Engineer: The target is a bacterial four-helix bundle protein, and the binder is a nanobody, numbered sequentially along its chain.

Target: MATFQRLEDIEVWQKARELTREVYTISGHGSFAKDFALRDQIRRASVSIMSNIAEGFERSGTAEFVQFLAVAKGSAGEVVSQIYVAGDQGYIDPDQRGQLLAMADEISRMIGGLMTYLRKSGIRGAKYKLTRNPKPETRNSQ

Starting nanobody: QVQLQESGGGLVQAGGSLRLSCAASGSSSRVPFRGWYRQAPGKQREFVAISYGNKEKVAGSVKGRFTISRDNAKNTVYLQMNSLEPEDTAVYYCNVPRFSYEYWGQGTQVTVSA

Modelled complex:
């Protein structure tokens, strides 16, 4: 009865939270921690992913939810760019960079999948077509 | 593992009613999204209704006739279909988004005779 479907149950939000924790960890040590400009930018962008998913979920219909998800996806792209800057400056090693990029890519793909799911629910007669059988596995198309 | 089971389909005369159920178990039991779709023979699958959070939406073509509701304690979403018309004849599927994929039930046949 008190258990509603909640923000915390959204899988891509959970993944964005994991990325954000990693971003705060890596940007809190060494030379990265002293680059206040980049540190603040990447932290803000990673939190923005979470915030936009939450905003779209809590206070919008499906069309508005898709709009906030698009902003969240843009923030994931912003984090990708900032990870490359951190790598170029030597703040993170190639393994850390690769891990963070993989996390950001997964989040971007999950946001695209959720956007596609919601768009199908919002538009009768939309040009969204199943390019695969109705089986669970599908490639990200957005 | 995601498991969705639709039930409640059948044969009904035009003007009649049916209630479809979509029960979820395993990892899908707390996912905040549930959708209903339908596919008539020779046609593409089309949206019918969605429930997420405390929100719901039905397709314009069935608005006023179909209602979606939830029982979170049973992890079940219902589609109440009233004033059924022969054009509502289709296999009705429930689905849920998981990660970058969508998982679908096996479907339940609804047949509306004139």
């Amino acid at each position: 009865m008190a258990t509603f479907q909640r923000l915390e149950d959204i899988e891509v939000w959970q993944k964005a939270r994991e990325l954000t924790r990693e971003v705060y960890t890596i940007s809190g040590h060494g030379s990265f921690a002293k680059d206040f400009a980049l540190r603040d930018q990447i932290r803000r962008a990673s939190v923005s992913i979470m915030s936009n998913i939450a905003e779209g979920f809590e206070r919008s219909g499906t069309a508005e939810f898709v709009q906030f998800l698009a902003v969240a996806k843009g923030s994931a792209g912003e984090v990708v760019s900032q990870i490359y800057v951190a790598g170029d400056q030597g703040y993170i090693d190639p393994d850390q960079r690769g891990q963070l990029l993989a996390m950001a890519d997964e989040i971007s793909r999950m946001i695209g999948g959720l956007m596609t799911y919601l768009r199908k629910s919002g538009i009768r007669g939309a040009k969204y077509k199943l390019t695969r059988n109705p089986k669970p596995e599908t490639r990200n198309s957005q | 593992q995601v498991q969705l089971q639709e039930s409640g389909g059948g044969l009904v005369q035009a003007g009649g009613s049916l209630r479809l159920s979509c029960a979820a178990s395993g990892s899908s039991s707390r996912v905040p999204f549930r959708g209903w779709y339908r596919q008539a023979p020779g046609k593409q699958r089309e949206f019918v209704a969605i429930s997420y959070g405390n929100k719901e939406k039905v397709a314009g073509s069935v608005k006023g006739r179909f209602t979606i509701s939830r029982d979170n304690a049973k992890n079940t979403v219902y589609l109440q279909m009233n004033s059924l018309e022969p054009e509502d004849t289709a296999v009705y599927y429930c689905n849920v988004p998981r990660f970058s994929y969508e998982y679908w039930g096996q479907g339940t046949q609804v047949t509306v005779s004139a």

Where is the site?

Analyst: It spans the target's N-terminal stretch around Q5 to E11, the region from F57 to F65, and the helix carrying M110, L114, Y117 and K120. All structures and binding effects here are computed, not measured.

Engineer: The binder's G35, in CDR1, makes a backbone hydrogen bond to target Y117. Is my colleague right that G35N binds more poorly than the starting design?

Analyst: Yes, predicted binding is far weaker. The variant has no reliable placement on the target. There may be no room for a side chain so close to Y117.

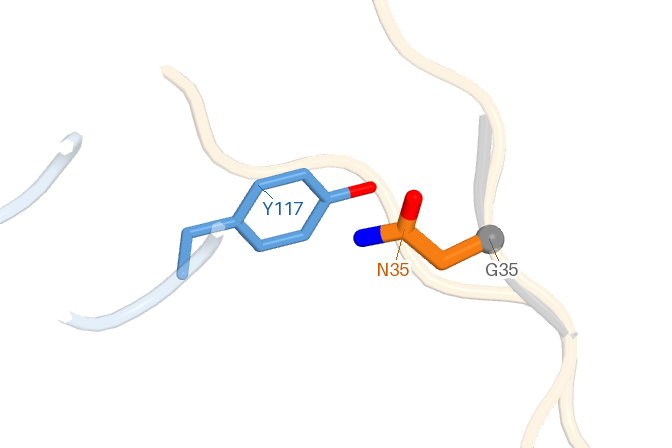
G35N overlaid on the earlier pose near Y117, with the old side chain gray, the new one orange and target residues blue. Only one of the repeated predictions is pictured each time, with dashes for its possible hydrogen bonds; the discussion ignores those that don't recur across predictions.

Engineer: Binder P32 in CDR1 touches target Q5, D9 and I10, while F99 in CDR3 touches M110. Their backbones hydrogen-bond to Q5 and E11, respectively. If I introduce P32S and F99M, does binding go down?

Analyst: Yes, the prediction drops sharply, leaving no dependable pose. Losing either ring could cost nonpolar contact, but the effects can't be separated.

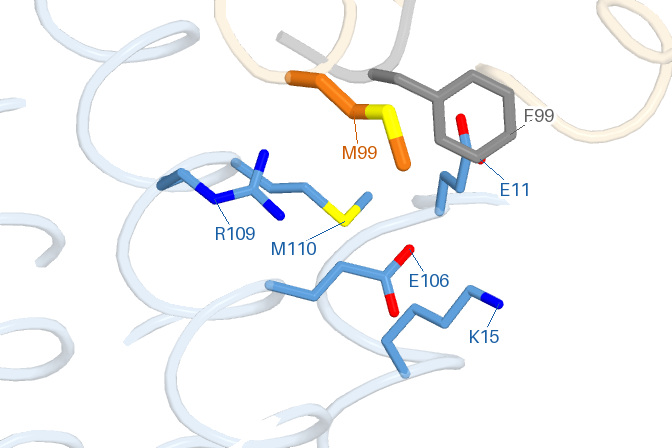
F99M with target E11, K15 and M110.

Engineer: In CDR3, binder R98 forms a salt bridge with target E11, and E102 forms one with K120 while touching Y117. What's the verdict on R98H with E102Y?

Analyst: Unfavorable: weaker predicted binding, with an uncertain pose. Giving up complementary charges is a plausible cause, though either substitution could be responsible.

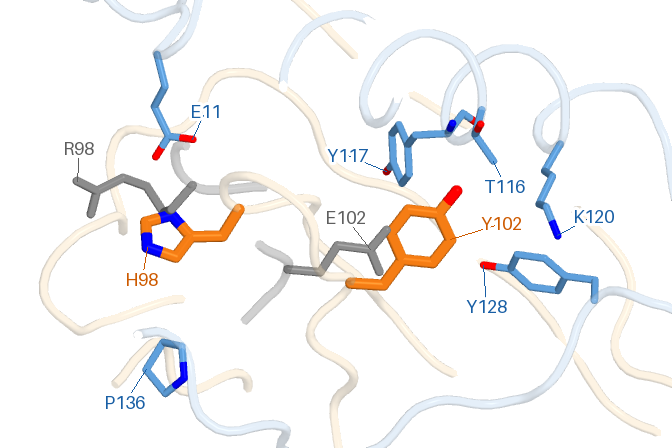
R98H and E102Y with target E11, Y117 and K120.

Engineer: Evaluate P32V alone, replacing the proline that meets target Q5, D9 and I10.

Analyst: It is predicted to outperform the start and becomes the running best. Valine touches D9 and I10. The pose shifts, with binder N95 gaining a backbone hydrogen bond to Y117 and G53 losing its bond to Q5. A compact nonpolar side chain without proline's backbone constraint may settle better here.

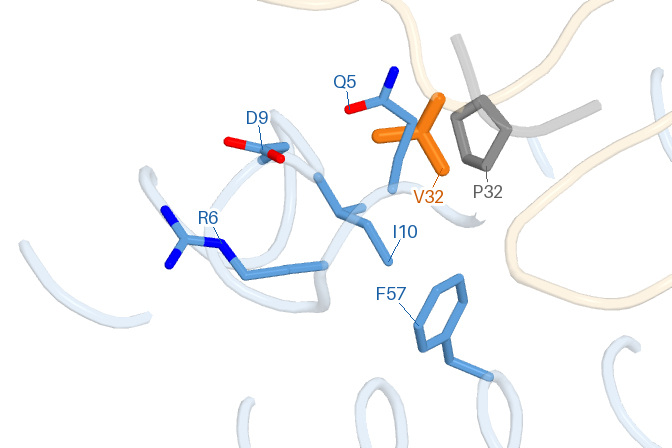
P32V with target Q5, D9 and I10.

Engineer: That valine rests against target D9 and I10. Is it true that V32L binds more poorly than the running best?

Analyst: Yes, the model has it weaker, so valine stays. Leucine also reaches Q5, but neighboring binder F33 loses contact with I10. The longer side chain probably crowds this spot.

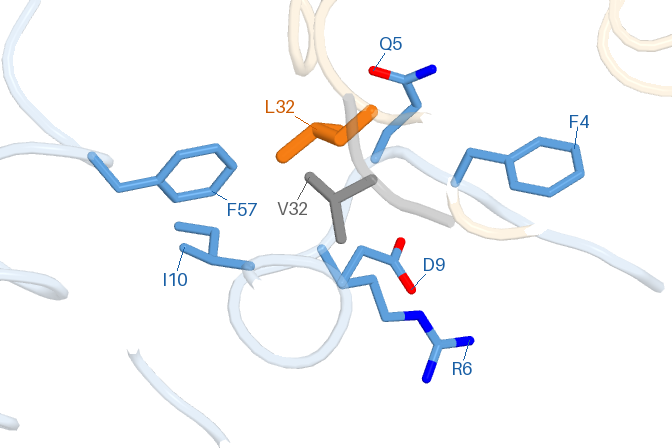
V32L with target Q5, D9 and I10.

Engineer: Binder E56 in CDR2 has no persistent target contact, and P97 in CDR3 touches Y117. If I introduce E56L and P97F, does binding go down?

Analyst: No, predicted binding goes up, and both substitutions join the running best. L56 makes no lasting contact, while F97 lies against G113, L114 and Y117. As the pose shifts, binder N72 gains a hydrogen bond to the T3 backbone. The backbone bonds from N95 to Y117 and F99 to E11 disappear, as does R98's close packing with E11. A ring covering the helix surface left open by G113 could explain the gain, but neither substitution is isolated.

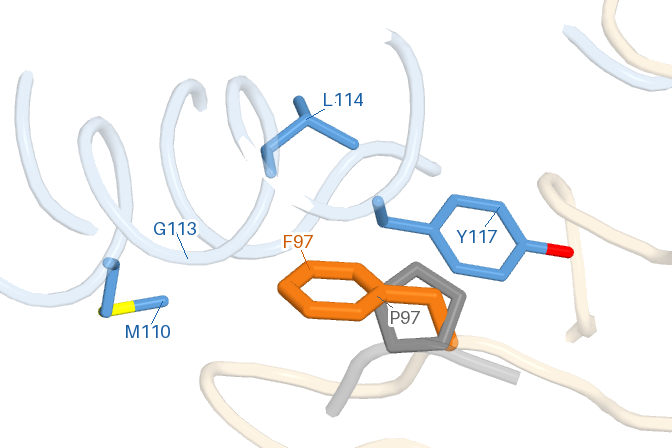
P97F with target G113, L114 and Y117.

Engineer: In the running best, R30 of CDR1 forms a salt bridge with target D9. What's the verdict on R30N?

Analyst: Indifferent: no real predicted change, so arginine stays. Asparagine touches and hydrogen-bonds to D9, and in the shifted pose binder R98 regains its packing with E11. A neutral polar partner seems sufficient for D9.

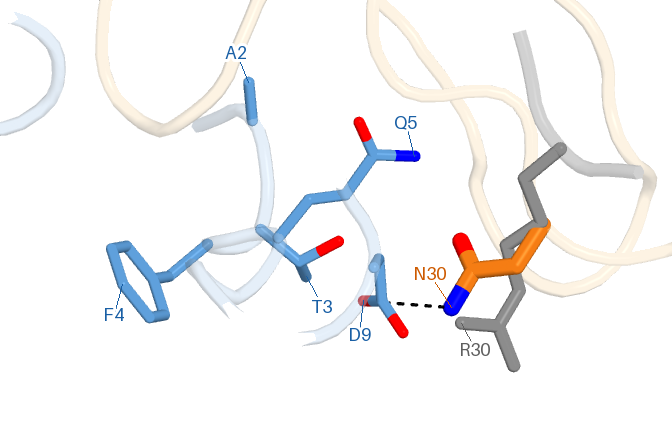
R30N with target Q5 and D9.

Engineer: Binder N54 in CDR2 has no regular target contact, while F99 touches E11 and M110. Evaluate N54D with F99G.

Analyst: The variant is expected to fall far below the running best, and its placement is unresolved. Removing the contacting ring is the likelier cause, although this pair alone can't establish that.

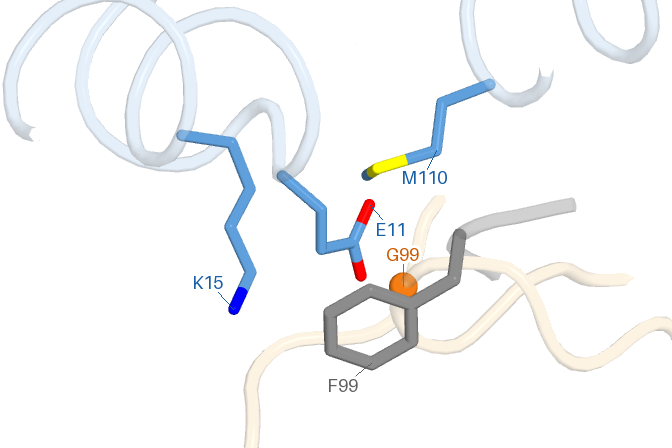
F99G overlaid on the earlier pose near target E11, K15 and M110.

Engineer: My colleague thinks N54D alone, at that noncontacting position, weakens binding. Does it?

Analyst: No, predicted binding is comparable, and the running best stands. Aspartate makes no lasting contact either, though the pose shifts and binder V31 loses a backbone hydrogen bond to Q5. This points to F99G as the problem in the pair.

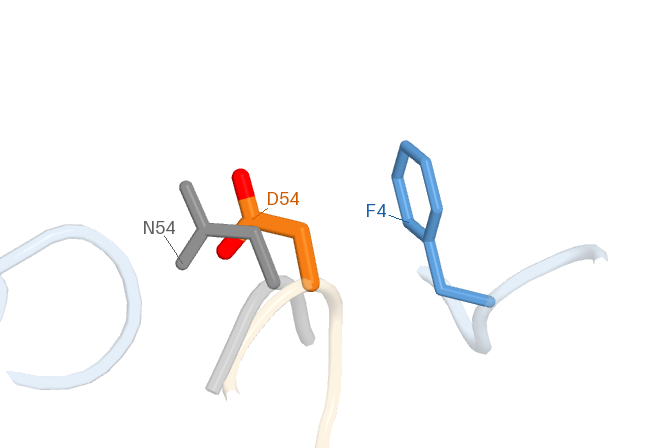
N54D with target F4.

Engineer: If I combine R30N and F99G, replacing the binder's arginine at D9 and its ring at E11 and M110, does binding go down?

Analyst: Yes, steeply in the prediction, and no trustworthy pose emerges. Since R30N alone is tolerated, suspicion again falls on F99G.

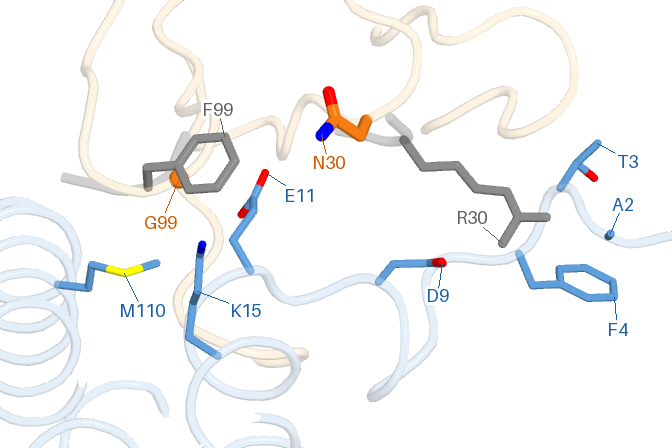
R30N and F99G overlaid on the earlier pose near target D9, E11 and M110.

Engineer: Binder R30 pairs with D9, and F33 in CDR1 nestles among target I10, F65, L114, Y117 and L118. What's the verdict on R30Y with F33I?

Analyst: Very unfavorable: much weaker predicted binding. Y30 touches Q5 and D9 and hydrogen-bonds to the F4 backbone, while I33 keeps only I10 and Y117. The pose shifts, bringing binder Q44 against K127 and breaking N72's bond to T3. Isoleucine probably underfills the hydrophobic pocket, though the lost salt bridge may contribute.

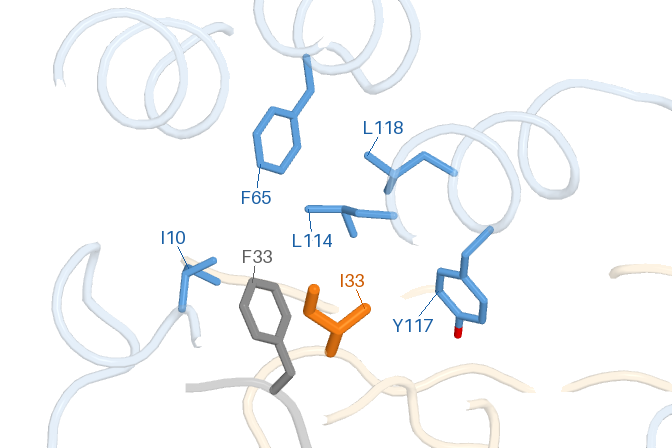
F33I with target I10, F65, L114, Y117 and L118.

Engineer: Binder I50 in CDR2 touches target Y117 and S121, and F99 touches E11 and M110. Evaluate I50S with F99E.

Analyst: It is predicted to underperform the running best by a wide margin, with no settled pose. Serine offers less nonpolar surface to Y117, and glutamate may repel E11. Either could be responsible.

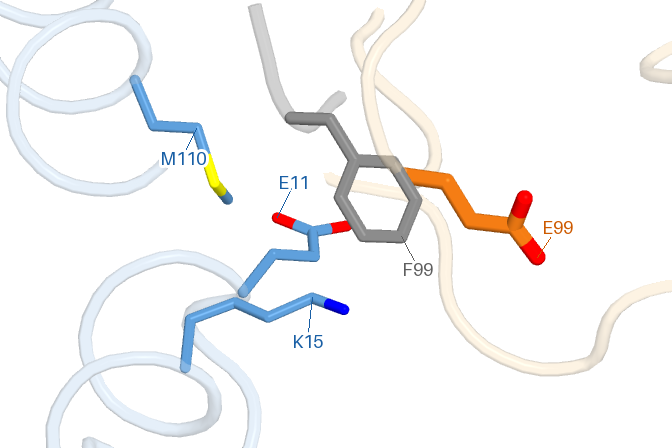
F99E overlaid on the earlier pose near target E11, K15 and M110.

Engineer: Is it true that F99G by itself, removing the ring beside target E11 and M110, binds more poorly?

Analyst: Yes, far more poorly in the model, which can't place it reliably. This substitution is enough to account for the losses in both pairs containing it. Glycine probably sacrifices packing against M110 and may loosen CDR3.

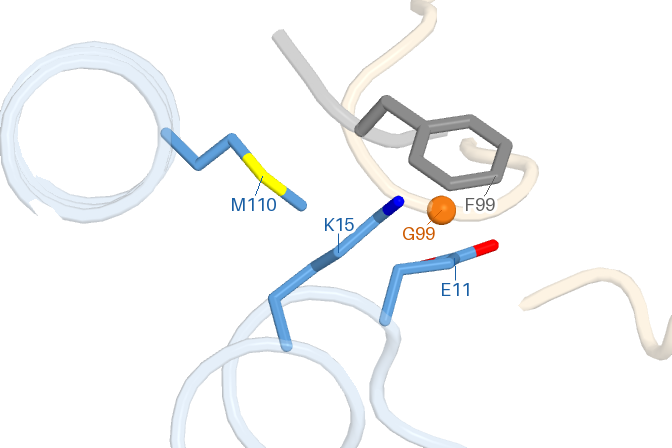
F99G alone, overlaid on the earlier pose near target E11, K15 and M110.

Engineer: Binder F33 occupies the pocket beside target F65 and L114, and R98 pairs with E11. If I introduce F33L and R98I, does binding go down?

Analyst: Yes, predicted binding falls a long way, and the pose is indeterminate. Leucine may not fill the space a ring does, and isoleucine can't form a salt bridge. Their shares of the loss are unknown.

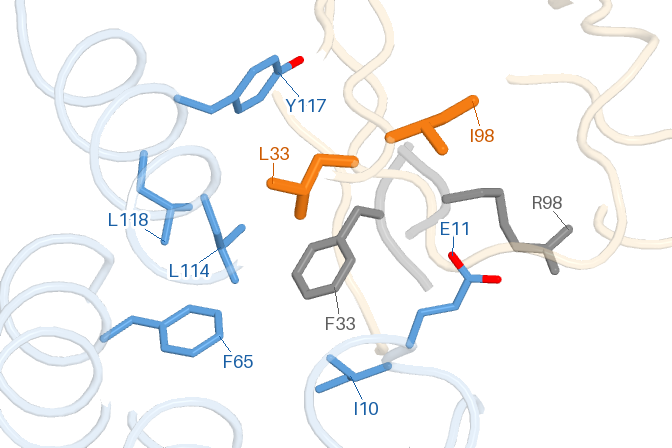
F33L and R98I with target E11, F65, L114 and Y117.

Engineer: In the running best, G53 of CDR2 again has a backbone hydrogen bond to target Q5. What's the verdict on G53S?

Analyst: Strongly unfavorable: far weaker predicted binding, without a credible pose. Even serine may be too bulky here, or the loop may need a backbone shape that favors glycine.

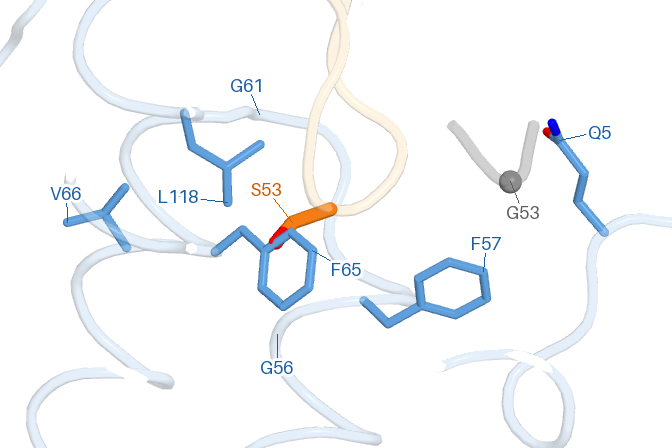
G53S overlaid on the earlier pose near target Q5, F57 and F65.

Engineer: Which design is best overall?

Analyst: The one carrying P32V, E56L and P97F. Its predicted binding is far better than the start's, with moderate confidence in the interface.

Final nanobody: QVQLQESGGGLVQAGGSLRLSCAASGSSSRVVFRGWYRQAPGKQREFVAISYGNKLKVAGSVKGRFTISRDNAKNTVYLQMNSLEPEDTAVYYCNVFRFSYEYWGQGTQVTVSA

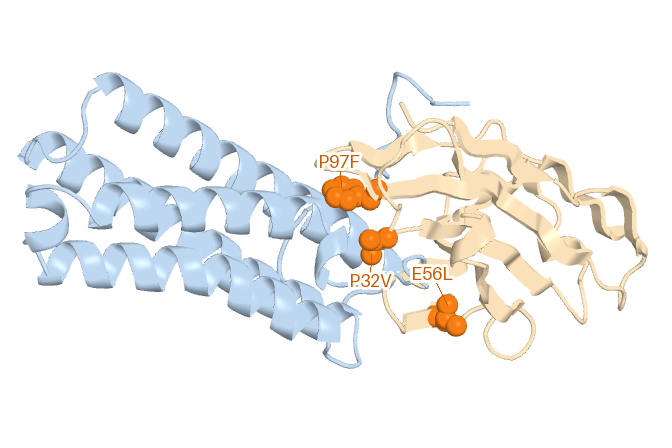
The final complex, with the target pale blue, the binder pale orange and side chains that differ from the start as orange spheres.

Engineer: What does this target want from a binder?

Analyst: The predictions favor aromatic rings on its nonpolar surfaces: binder F33 in the pocket around F65, L114 and L118, F97 over G113 and Y117, and F99 against M110. Only position 99 has a substitution examined alone. They also favor compact valine at binder position 32, and glycine at 35 and 53, where the backbone bonds to Y117 and Q5.

Around that core, the best model keeps binder I50 against Y117, R98 paired with E11 and E102 paired with K120, though these are only ever changed in combination. Position 30 accepts arginine or asparagine opposite D9, and 54 accepts asparagine or aspartate. The predictions argue against enlarging position 32 to leucine, adding side chains at those glycines, or stripping away the rings at 33 and 99.